Substitutions in a minibinder against UmuD

The target is DNA polymerase V subunit UmuD from Gallibacterium.

Target sequence: MQLQVDTLQNAEQKYSYLPLPLYDDNPQKEYFNKQSNVHYRMDLNLYCIKKPHETFFLRVMNENLAAWGIDVGDMLIIEKTISVHLGDLVVIEKEQDLQLYEFFAEQNGELVFFSLDSRYPNITVKQLTDLNLQGVVVSTIHRLQKRRAA

Starting binder: SLAEAIVEYLLDAGFSPKEIVDLIMEAILENRLERNEAKKYYPPDSPVLKAFDAVEELLREMYHEAFDKDRQ

Predicted complex (target, then binder):
């Protein structure tokens, strides 16, 4: 797996503080909070990052993740959490490398993790603590490449 | 079931349960890759994309059958 860790060292001053307008066609939203509805409704950091001190970024550097709709150059947002559910994409440290797996199945008291990289075998364990789990992928960021001259 | 019949056929052909599990996981990966490419050209409710989803469902059923036999 070709992943690059991109970790913010101090979340307090590295994030945008300018909430941007969110167009939301939900008529009941103004009903709940008229004091907060005037100028700012969306802060990308708050939307994407629930636990800033337990969050880090990985940049996708290879094409093997296409089966999950993840392209080279995409940014993964990872939460360092122990709550893992079937279908989640997880980051596991193995042999000094960060590797991506899907929590594919739980069967016969075993947890099966499906490797997203064909170079690595699938993993079967009896409990999560048998893995060097680094976190769960909670979001992806895919930039559209529109600003190139030609 | 069709999944049971296919796994039994592979066992009769000489594949071990472990080999069958490995083949199924590889097939799931390949099926997902082809589905992701097809998504560029077909709407989500098209028969083409539904066929990929049906193949994955069958492969998951086969996986459960082969996994159980590998653990026996």
């Amino acid at each position: 797996m070709q992943l690059q860790v991109d970790t913010l060292q101090n979340a307090e001053q590295k994030y945008s503080y300018l909430p941007l307008p969110l167009y939301d066609d939900n008529p009941q939203k103004e009903y709940f909070n008229k004091q907060s509805n005037v100028h700012y409704r969306m802060d990308l950091n708050l939307y994407c990052i629930k636990k800033p001190h337990e969050t880090f970024f990985l940049r996708v550097m290879n094409e093997n993740l296409a089966a999950w709709g993840i392209d080279v150059g995409d940014m993964l947002i990872i939460e360092k959490t122990i709550s893992v559910h079937l279908g989640d994409l997880v980051v596991i440290e193995k042999e000094q490398d960060l590797q991506l797996y899907e929590f594919f199945a739980e069967q016969n008291g075993e947890l099966v993790f499906f490797s997203l990289d064909s170079r690595y075998p699938n993993i079967t364990v009896k409990q999560l603590t048998d893995l060097n789990l680094q976190g769960v992928v909670v979001s992806t960021i895919h930039r559209l490449q529109k600003r190139r001259a030609a | 079931s069709l999944a049971e019949a296919i796994v039994e056929y592979l066992l009769d052909a000489g594949f071990s349960p472990k080999e069958i599990v490995d083949l199924i996981m590889e097939a799931i990966l390949e099926n997902r890759l082809e589905r992701n490419e097809a998504k560029k050209y077909y709407p989500p409710d098209s028969p083409v994309l539904k066929a990929f989803d049906a193949v994955e469902e069958l492969l998951r059923e086969m996986y459960h059958e082969a996994f159980d036999k590998d653990r026996q």

All structures and binding changes here are computed predictions, not experimental observations.

1. Does L29Y + Y63W strengthen or weaken the complex? Result: It is predicted to strengthen it greatly. On binder helix 2, Tyr29 keeps leucine's contacts with target Trp68 and Ser118 and adds Ala67. On helix 3, Trp63 keeps tyrosine's contacts with target Phe104 and Val112 and adds Ala105. The larger side chains plausibly cover more nonpolar surface, though neither can be credited alone. This mutant becomes the incumbent.

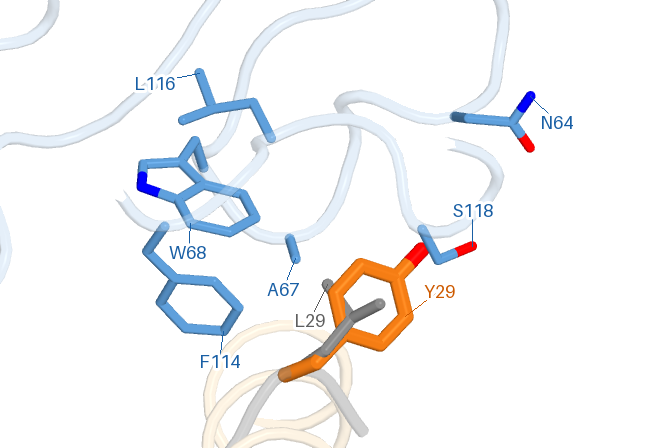
L29Y, with the old side chain in gray, the new one in orange and target residues, including Ala67, Trp68 and Ser118, in blue. These views use one predicted model apiece and draw its polar contacts as dashes; the text goes by what most predictions agree on, which may be fewer bonds.

2. What does R32K + R60Y do to target engagement? Result: Probably weaker engagement. The binder's Arg32, on helix 2, and Arg60, on helix 3, both form salt bridges with target Glu102. The replacements still rest against the target, but neither pairs with that charge, and Arg60's hydrogen bond to the target's Phe104 backbone also goes. The incumbent stays.

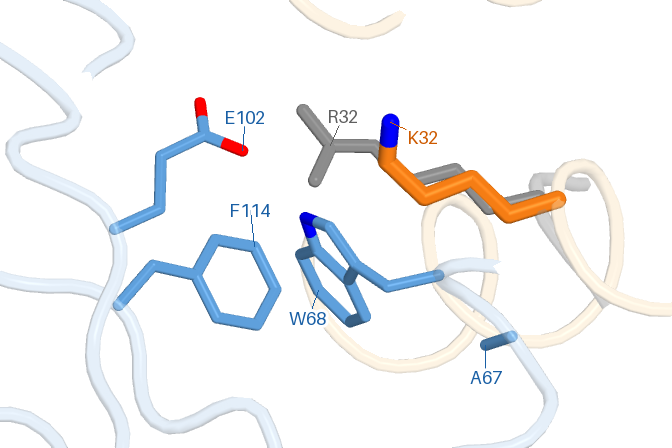
R32K near target Ala67, Trp68 and Glu102.

3. Is R32D + R60L likely to hurt the interaction? Result: Yes, it likely hurts it badly. The mutant has no reliably predicted pose, so its contacts are unknown. Removing both arginines and putting a negative charge near target Glu102 could plausibly turn attraction into repulsion.

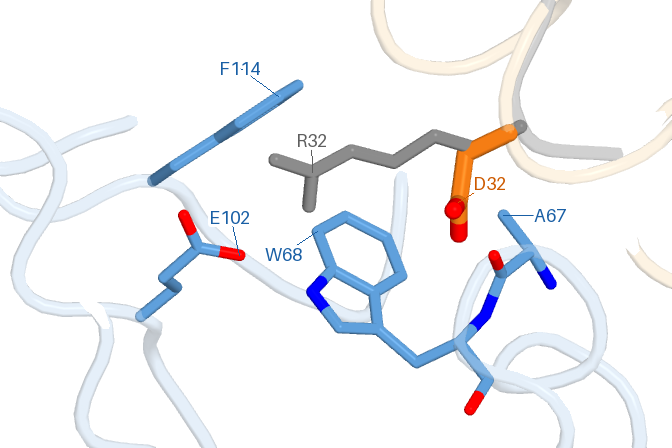
R32D, overlaid on the incumbent's pose, near target Ala67, Trp68 and Glu102.

4. Does I28V tighten or loosen the complex? Result: Neither, by prediction. Like isoleucine, valine at this helix 2 position lies against target Phe104 and Phe114. The extra carbon seems dispensable, but the incumbent keeps Ile28.

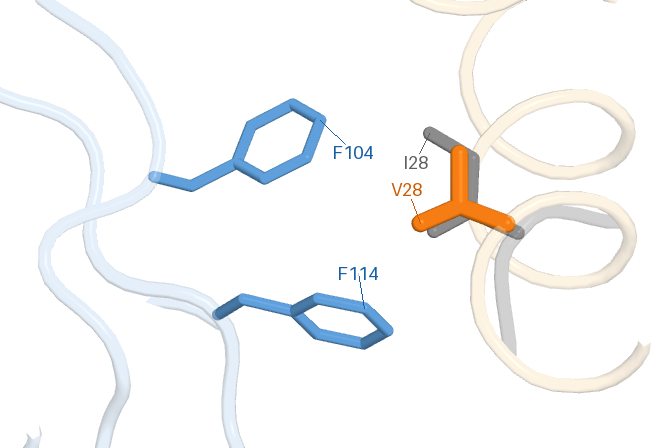
I28V beside target Phe104 and Phe114.

5. What should we expect from M25Q + F67I? Result: Probably much weaker engagement. On binder helix 2, Met25 lies against target Phe104 and Phe114; polar Gln25 loses Phe104 and hydrogen-bonds to Asn122. On helix 3, Phe67 covers target Gln107, Glu110 and Val112, whereas Ile67 only grazes Gln107 and Asn108. Either loss of packing could be responsible.

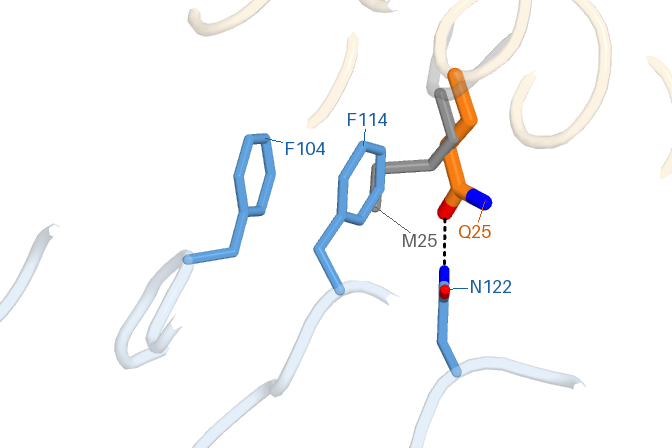
M25Q near target Phe104, Phe114 and Asn122.

6. Would N36F harm the interaction? Result: No, it probably stays about the same. Asn36, on binder helix 2, hydrogen-bonds to the target backbone at Ala66 and Ala67. Phenylalanine instead leans on Ala66 and Gly69 in that loop, apparently an even trade. Asn36 stays.

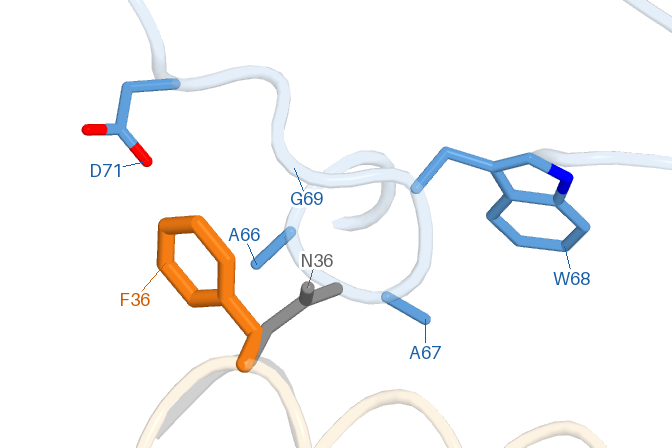
N36F beside target Ala66, Ala67 and Gly69.

7. Is the complex stronger or weaker with R32L? Result: Weaker, in the prediction. Leucine preserves the packing against target Ala67 and Trp68 but cannot form the Glu102 salt bridge. Binder Met25 also loses contact with target Phe104, and binder Arg60 loses its hydrogen bond to that residue's backbone. Arg32 may therefore help seat its neighbours as well as supply charge.

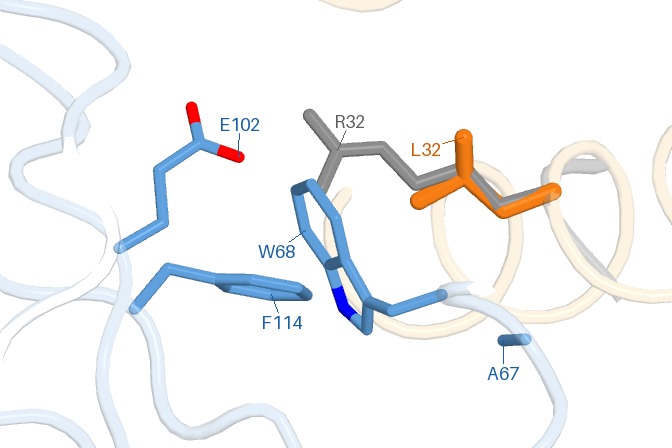
R32L near target Ala67, Trp68 and Glu102.

8. How does R60L affect engagement? Result: It probably weakens it. Leucine still touches target Phe104, but the hydrogen bond to its backbone and the salt bridge to Glu102 disappear. Since this substitution comes alone, it suggests that the polar tip of binder Arg60 does work that nonpolar contact cannot replace.

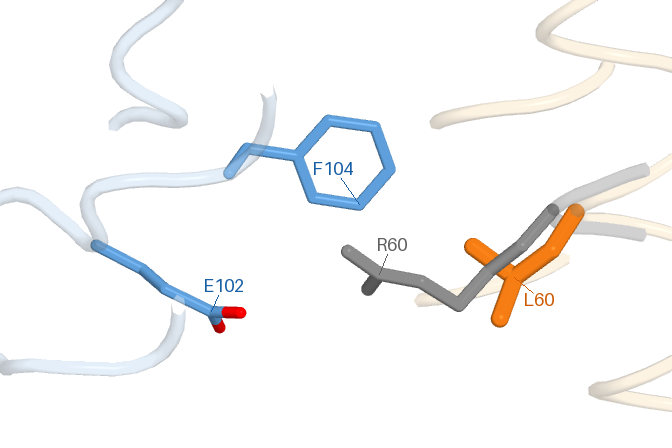
R60L beside target Glu102 and Phe104.

9. Is F67I likely to damage the interaction? Result: Yes, a large loss is predicted. Isoleucine retains target Gln107 but loses Glu110 and Val112, and binder His64 loses its backbone hydrogen bond to Gln107. A short, branched side chain seems unable to span the surface that the flat ring covers. This substitution could by itself explain the drop in mutant 5.

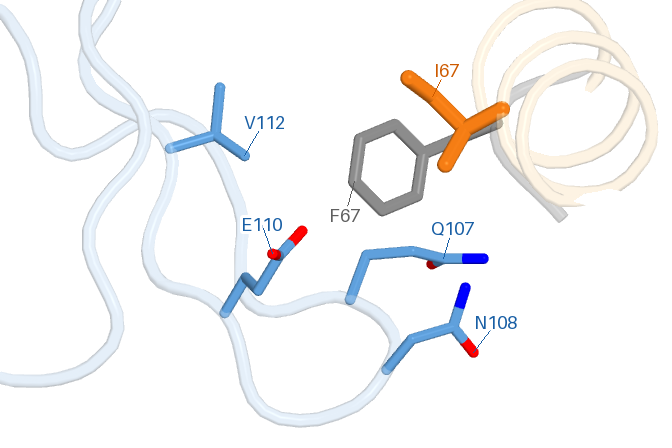
F67I near target Gln107, Glu110 and Val112.

10. Does R32K + H64T strengthen or weaken the complex? Result: It is predicted to do neither. Lys32 touches target Ala67 but loses Trp68 and the Glu102 salt bridge. On helix 3, Thr64 gives up histidine's hydrogen bonds to target Gln107 and scarcely reaches it, while binder Trp63 now packs there. Either these losses are cheap here or Trp63's new contact offsets them. The incumbent is unchanged.

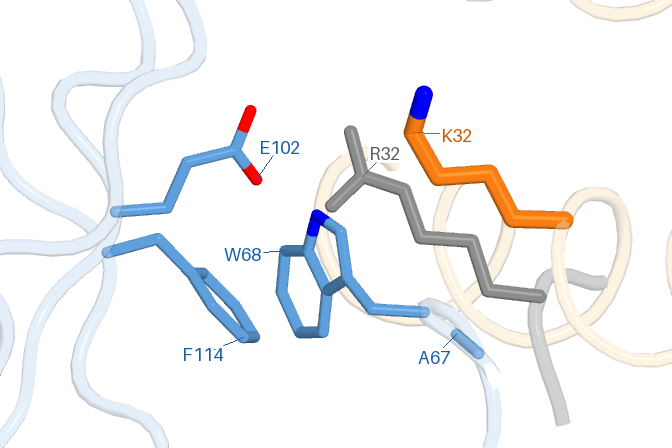
R32K near target Ala67, Trp68 and Glu102.

11. What is the consequence of R60K + R71K? Result: Probably weaker engagement. Lys71, on binder helix 3, preserves arginine's salt bridge with target Glu110. Lys60 touches target Phe104 but loses both the backbone hydrogen bond and the Glu102 bridge. Position 60 is the likelier culprit: arginine's broad, forked tip can serve partners that lysine's single amino group may not reach together.

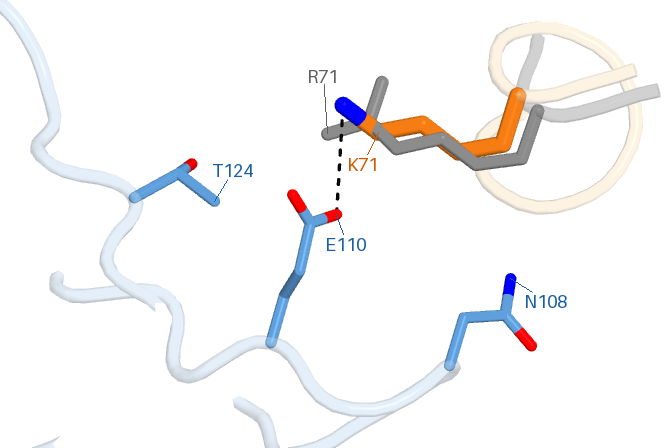
R71K near target Asn108, Glu110 and Thr124.

12. Will R32K + R60P hurt the interaction? Result: Yes, it likely does. Lys32 keeps target Ala67 and Trp68, and Pro60 touches Phe104, but the Glu102 salt bridges and the hydrogen bond to the Phe104 backbone vanish. Binder Met25 also slips off Phe104. Proline may strain helix 3 as well.

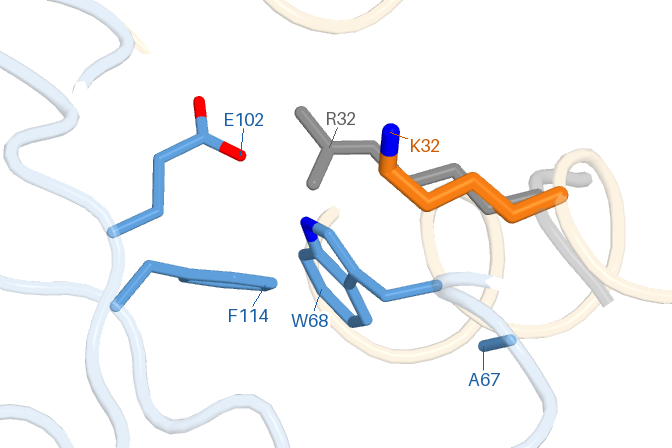
R32K near target Ala67, Trp68, Glu102 and Phe114.

13. Does M25F + H64A tighten or loosen the complex? Result: It is predicted to tighten it. Phe25 retains methionine's contacts with target Phe104 and Phe114 and adds Asn122. Ala64 gives up the hydrogen bonds to target Gln107, and binder Trp63 packs against that residue, as in mutant 10. A ring at position 25 should suit the target's aromatic patch, though the two substitutions are not tested separately. Both carry forward in the new incumbent.

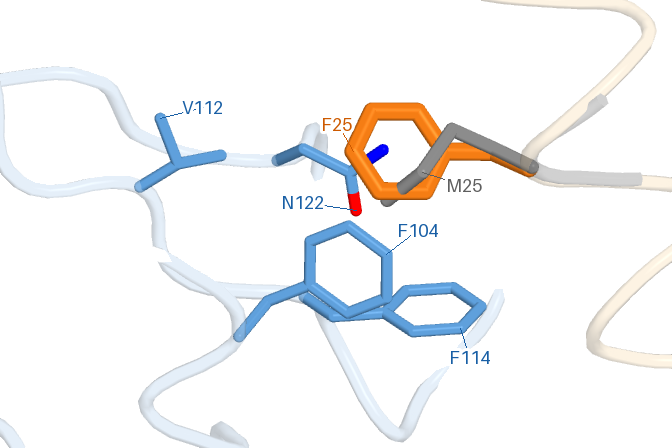
M25F beside target Phe104, Phe114 and Asn122.

14. What does R32W + R71K do to engagement? Result: It probably weakens it. Lys71 again keeps the bridge to target Glu110. Trp32 spreads over target Ala67, Glu102, Phe104 and Phe114 but forms no salt bridge. Its neighbours rearrange: binder Ile28 loses target Phe114, binder Tyr29 trades Trp68 for Phe114, and binder Asn36 loses its bond to Ala67. The added bulk seems poor compensation for the lost charge.

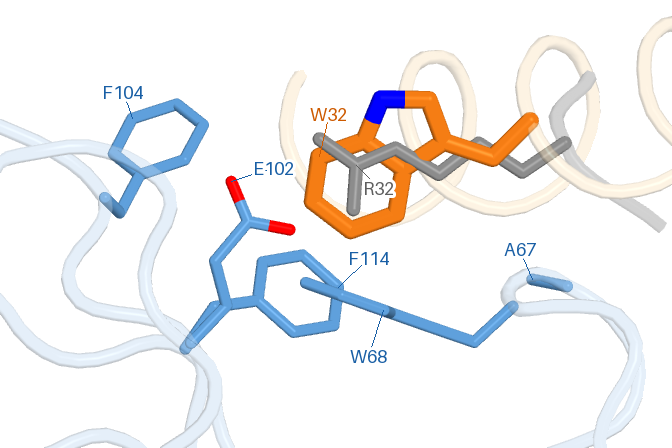
R32W among target Ala67, Glu102, Phe104 and Phe114.

15. Is R32V + F67M likely to harm the interaction? Result: Yes, it likely harms it severely. Val32 touches target Ala67 and Trp68 without a bridge to Glu102. In the incumbent, Phe67 covers target Gln107, Glu110, Val112 and Thr124, but flexible Met67 makes no lasting contact. The size of the drop echoes the earlier removals of this ring, although Val32 may share the blame.

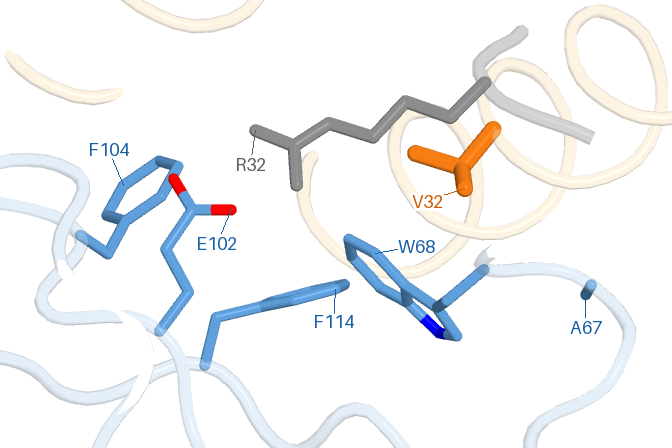
R32V near target Ala67, Trp68 and Glu102.

16. Is the complex stronger or weaker with Y29L + W63F? Result: About the same, by prediction. Tyr29 packs against target Ala67 and Trp68 and, in this incumbent, hydrogen-bonds to the target's Asn64 backbone; Leu29 only brushes that area. Phe63 matches tryptophan's contacts with target Phe104, Ala105, Gln107 and Val112, suggesting that a smaller ring suffices. The contacts do not explain why undoing L29Y costs so little. Tyr29 and Trp63 stay.

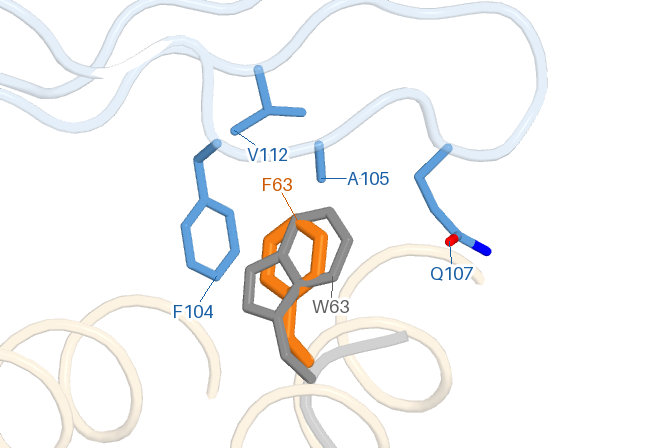
W63F beside target Phe104, Ala105, Gln107 and Val112.

17. What should we expect from R32L + R71Y? Result: Probably weaker engagement. Leu32 touches target Trp68 in place of Ala67 and loses the Glu102 bridge. Tyr71 exchanges the Glu110 salt bridge for packing against target Asn108 and Glu110, and binder Phe67 loses contact with Glu110. R32L is already unfavorable alone in mutant 7, so the cost of Tyr71 is unclear.

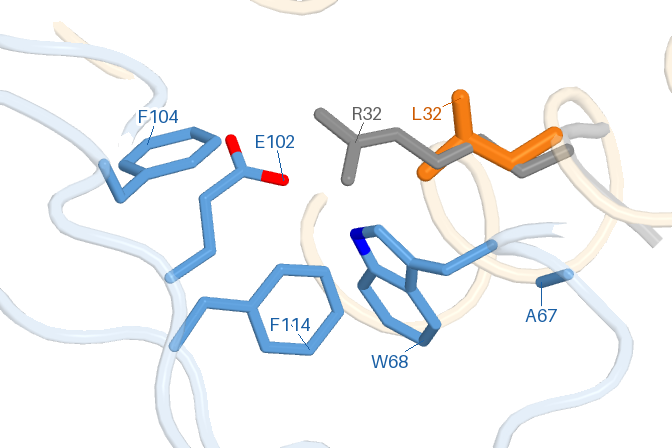
R32L near target Ala67, Trp68 and Glu102.

18. Would N36I hurt the interaction? Result: No, it probably stays about the same. Isoleucine abandons the hydrogen bonds to the target's Ala66 and Ala67 backbone and rests against Gly69. Together with N36F, this suggests that those bonds are replaceable. The incumbent keeps Asn36.

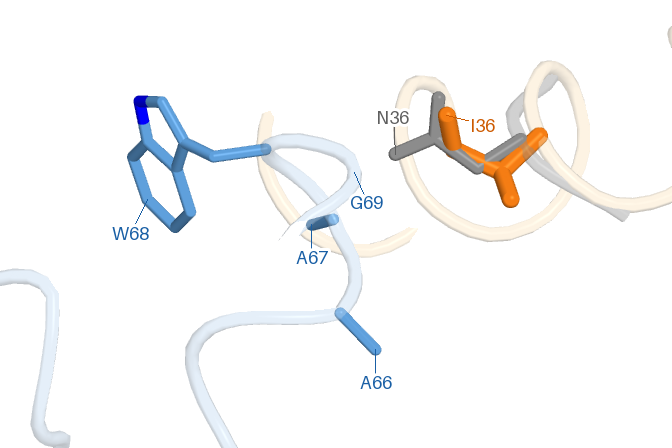
N36I beside target Ala66, Ala67 and Gly69.

19. Does Y29R strengthen or weaken the complex? Result: It is predicted to strengthen it. Arginine gives up tyrosine's contacts with target Asn64 and Ala67, keeps Trp68, and adds Phe114 and Ser118. It also hydrogen-bonds to the target backbone at Ser115 and Leu116. Its long stem can lie along aromatic rings while its tip donates to backbone carbonyls, a combination that plausibly explains the gain. This mutant becomes the incumbent.

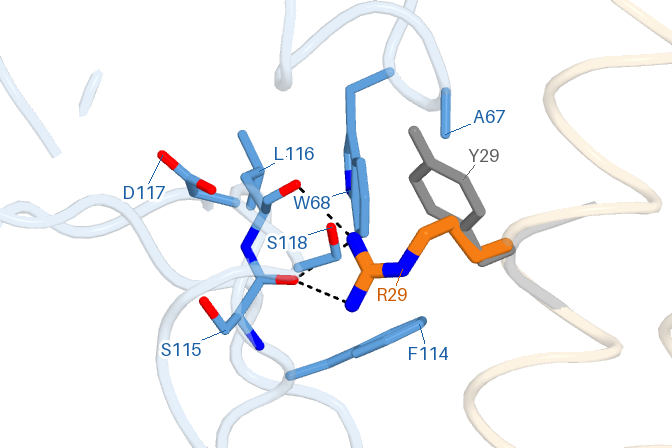
Y29R among target Trp68, Phe114, Ser115, Leu116 and Ser118.

The best design overall is mutant 19, which carries M25F + L29R + H64A + Y63W relative to the start. It has a confidently modelled interface and is predicted to bind far better than the starting binder.

Final binder: SLAEAIVEYLLDAGFSPKEIVDLIFEAIRENRLERNEAKKYYPPDSPVLKAFDAVEELLREMWAEAFDKDRQ

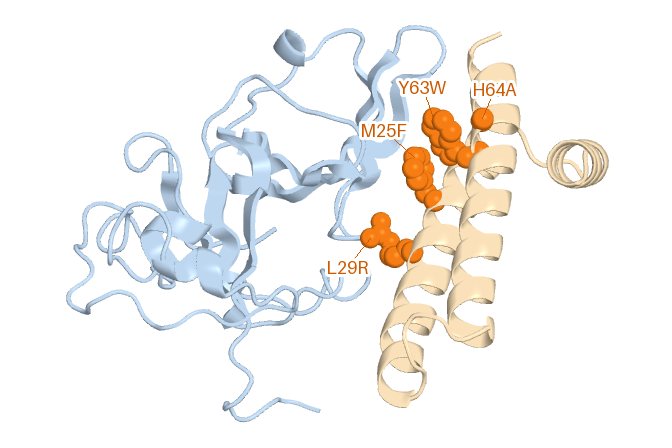
The final complex, with the target in pale blue, the binder in pale orange and the side chains that differ from the start as orange spheres.

So what does this target want? The predictions favor nonpolar cover for its strand residues Phe104, Val112 and Phe114, supplied by binder Phe25, Ile28, Trp63 and Phe67. The ring at binder position 67 looks especially important, since every mutant lacking it is predicted to bind far more weakly. Valine appears adequate at 28 and phenylalanine at 63, while the support for Phe25 and a small residue at 64 comes from their joint substitution.

Around that patch, the predictions favor arginines: binder Arg60 for target Glu102 and the Phe104 backbone, Arg32 for Glu102, and Arg29 for the Ser115 and Leu116 backbone. Arginine or lysine at binder position 71 can pair with target Glu110, though the value of that bridge is not isolated. Binder position 36 is tolerant, and the hydrogen bonds of binder His64 appear expendable.

The predictions argue against replacing binder Phe67 with a nonaromatic side chain, swapping Arg60 even for lysine, or putting a nonpolar residue at 32, where lysine breaks even only alongside H64T. They also argue against leaving target Glu102 without a positive partner, particularly with an acidic residue placed beside it.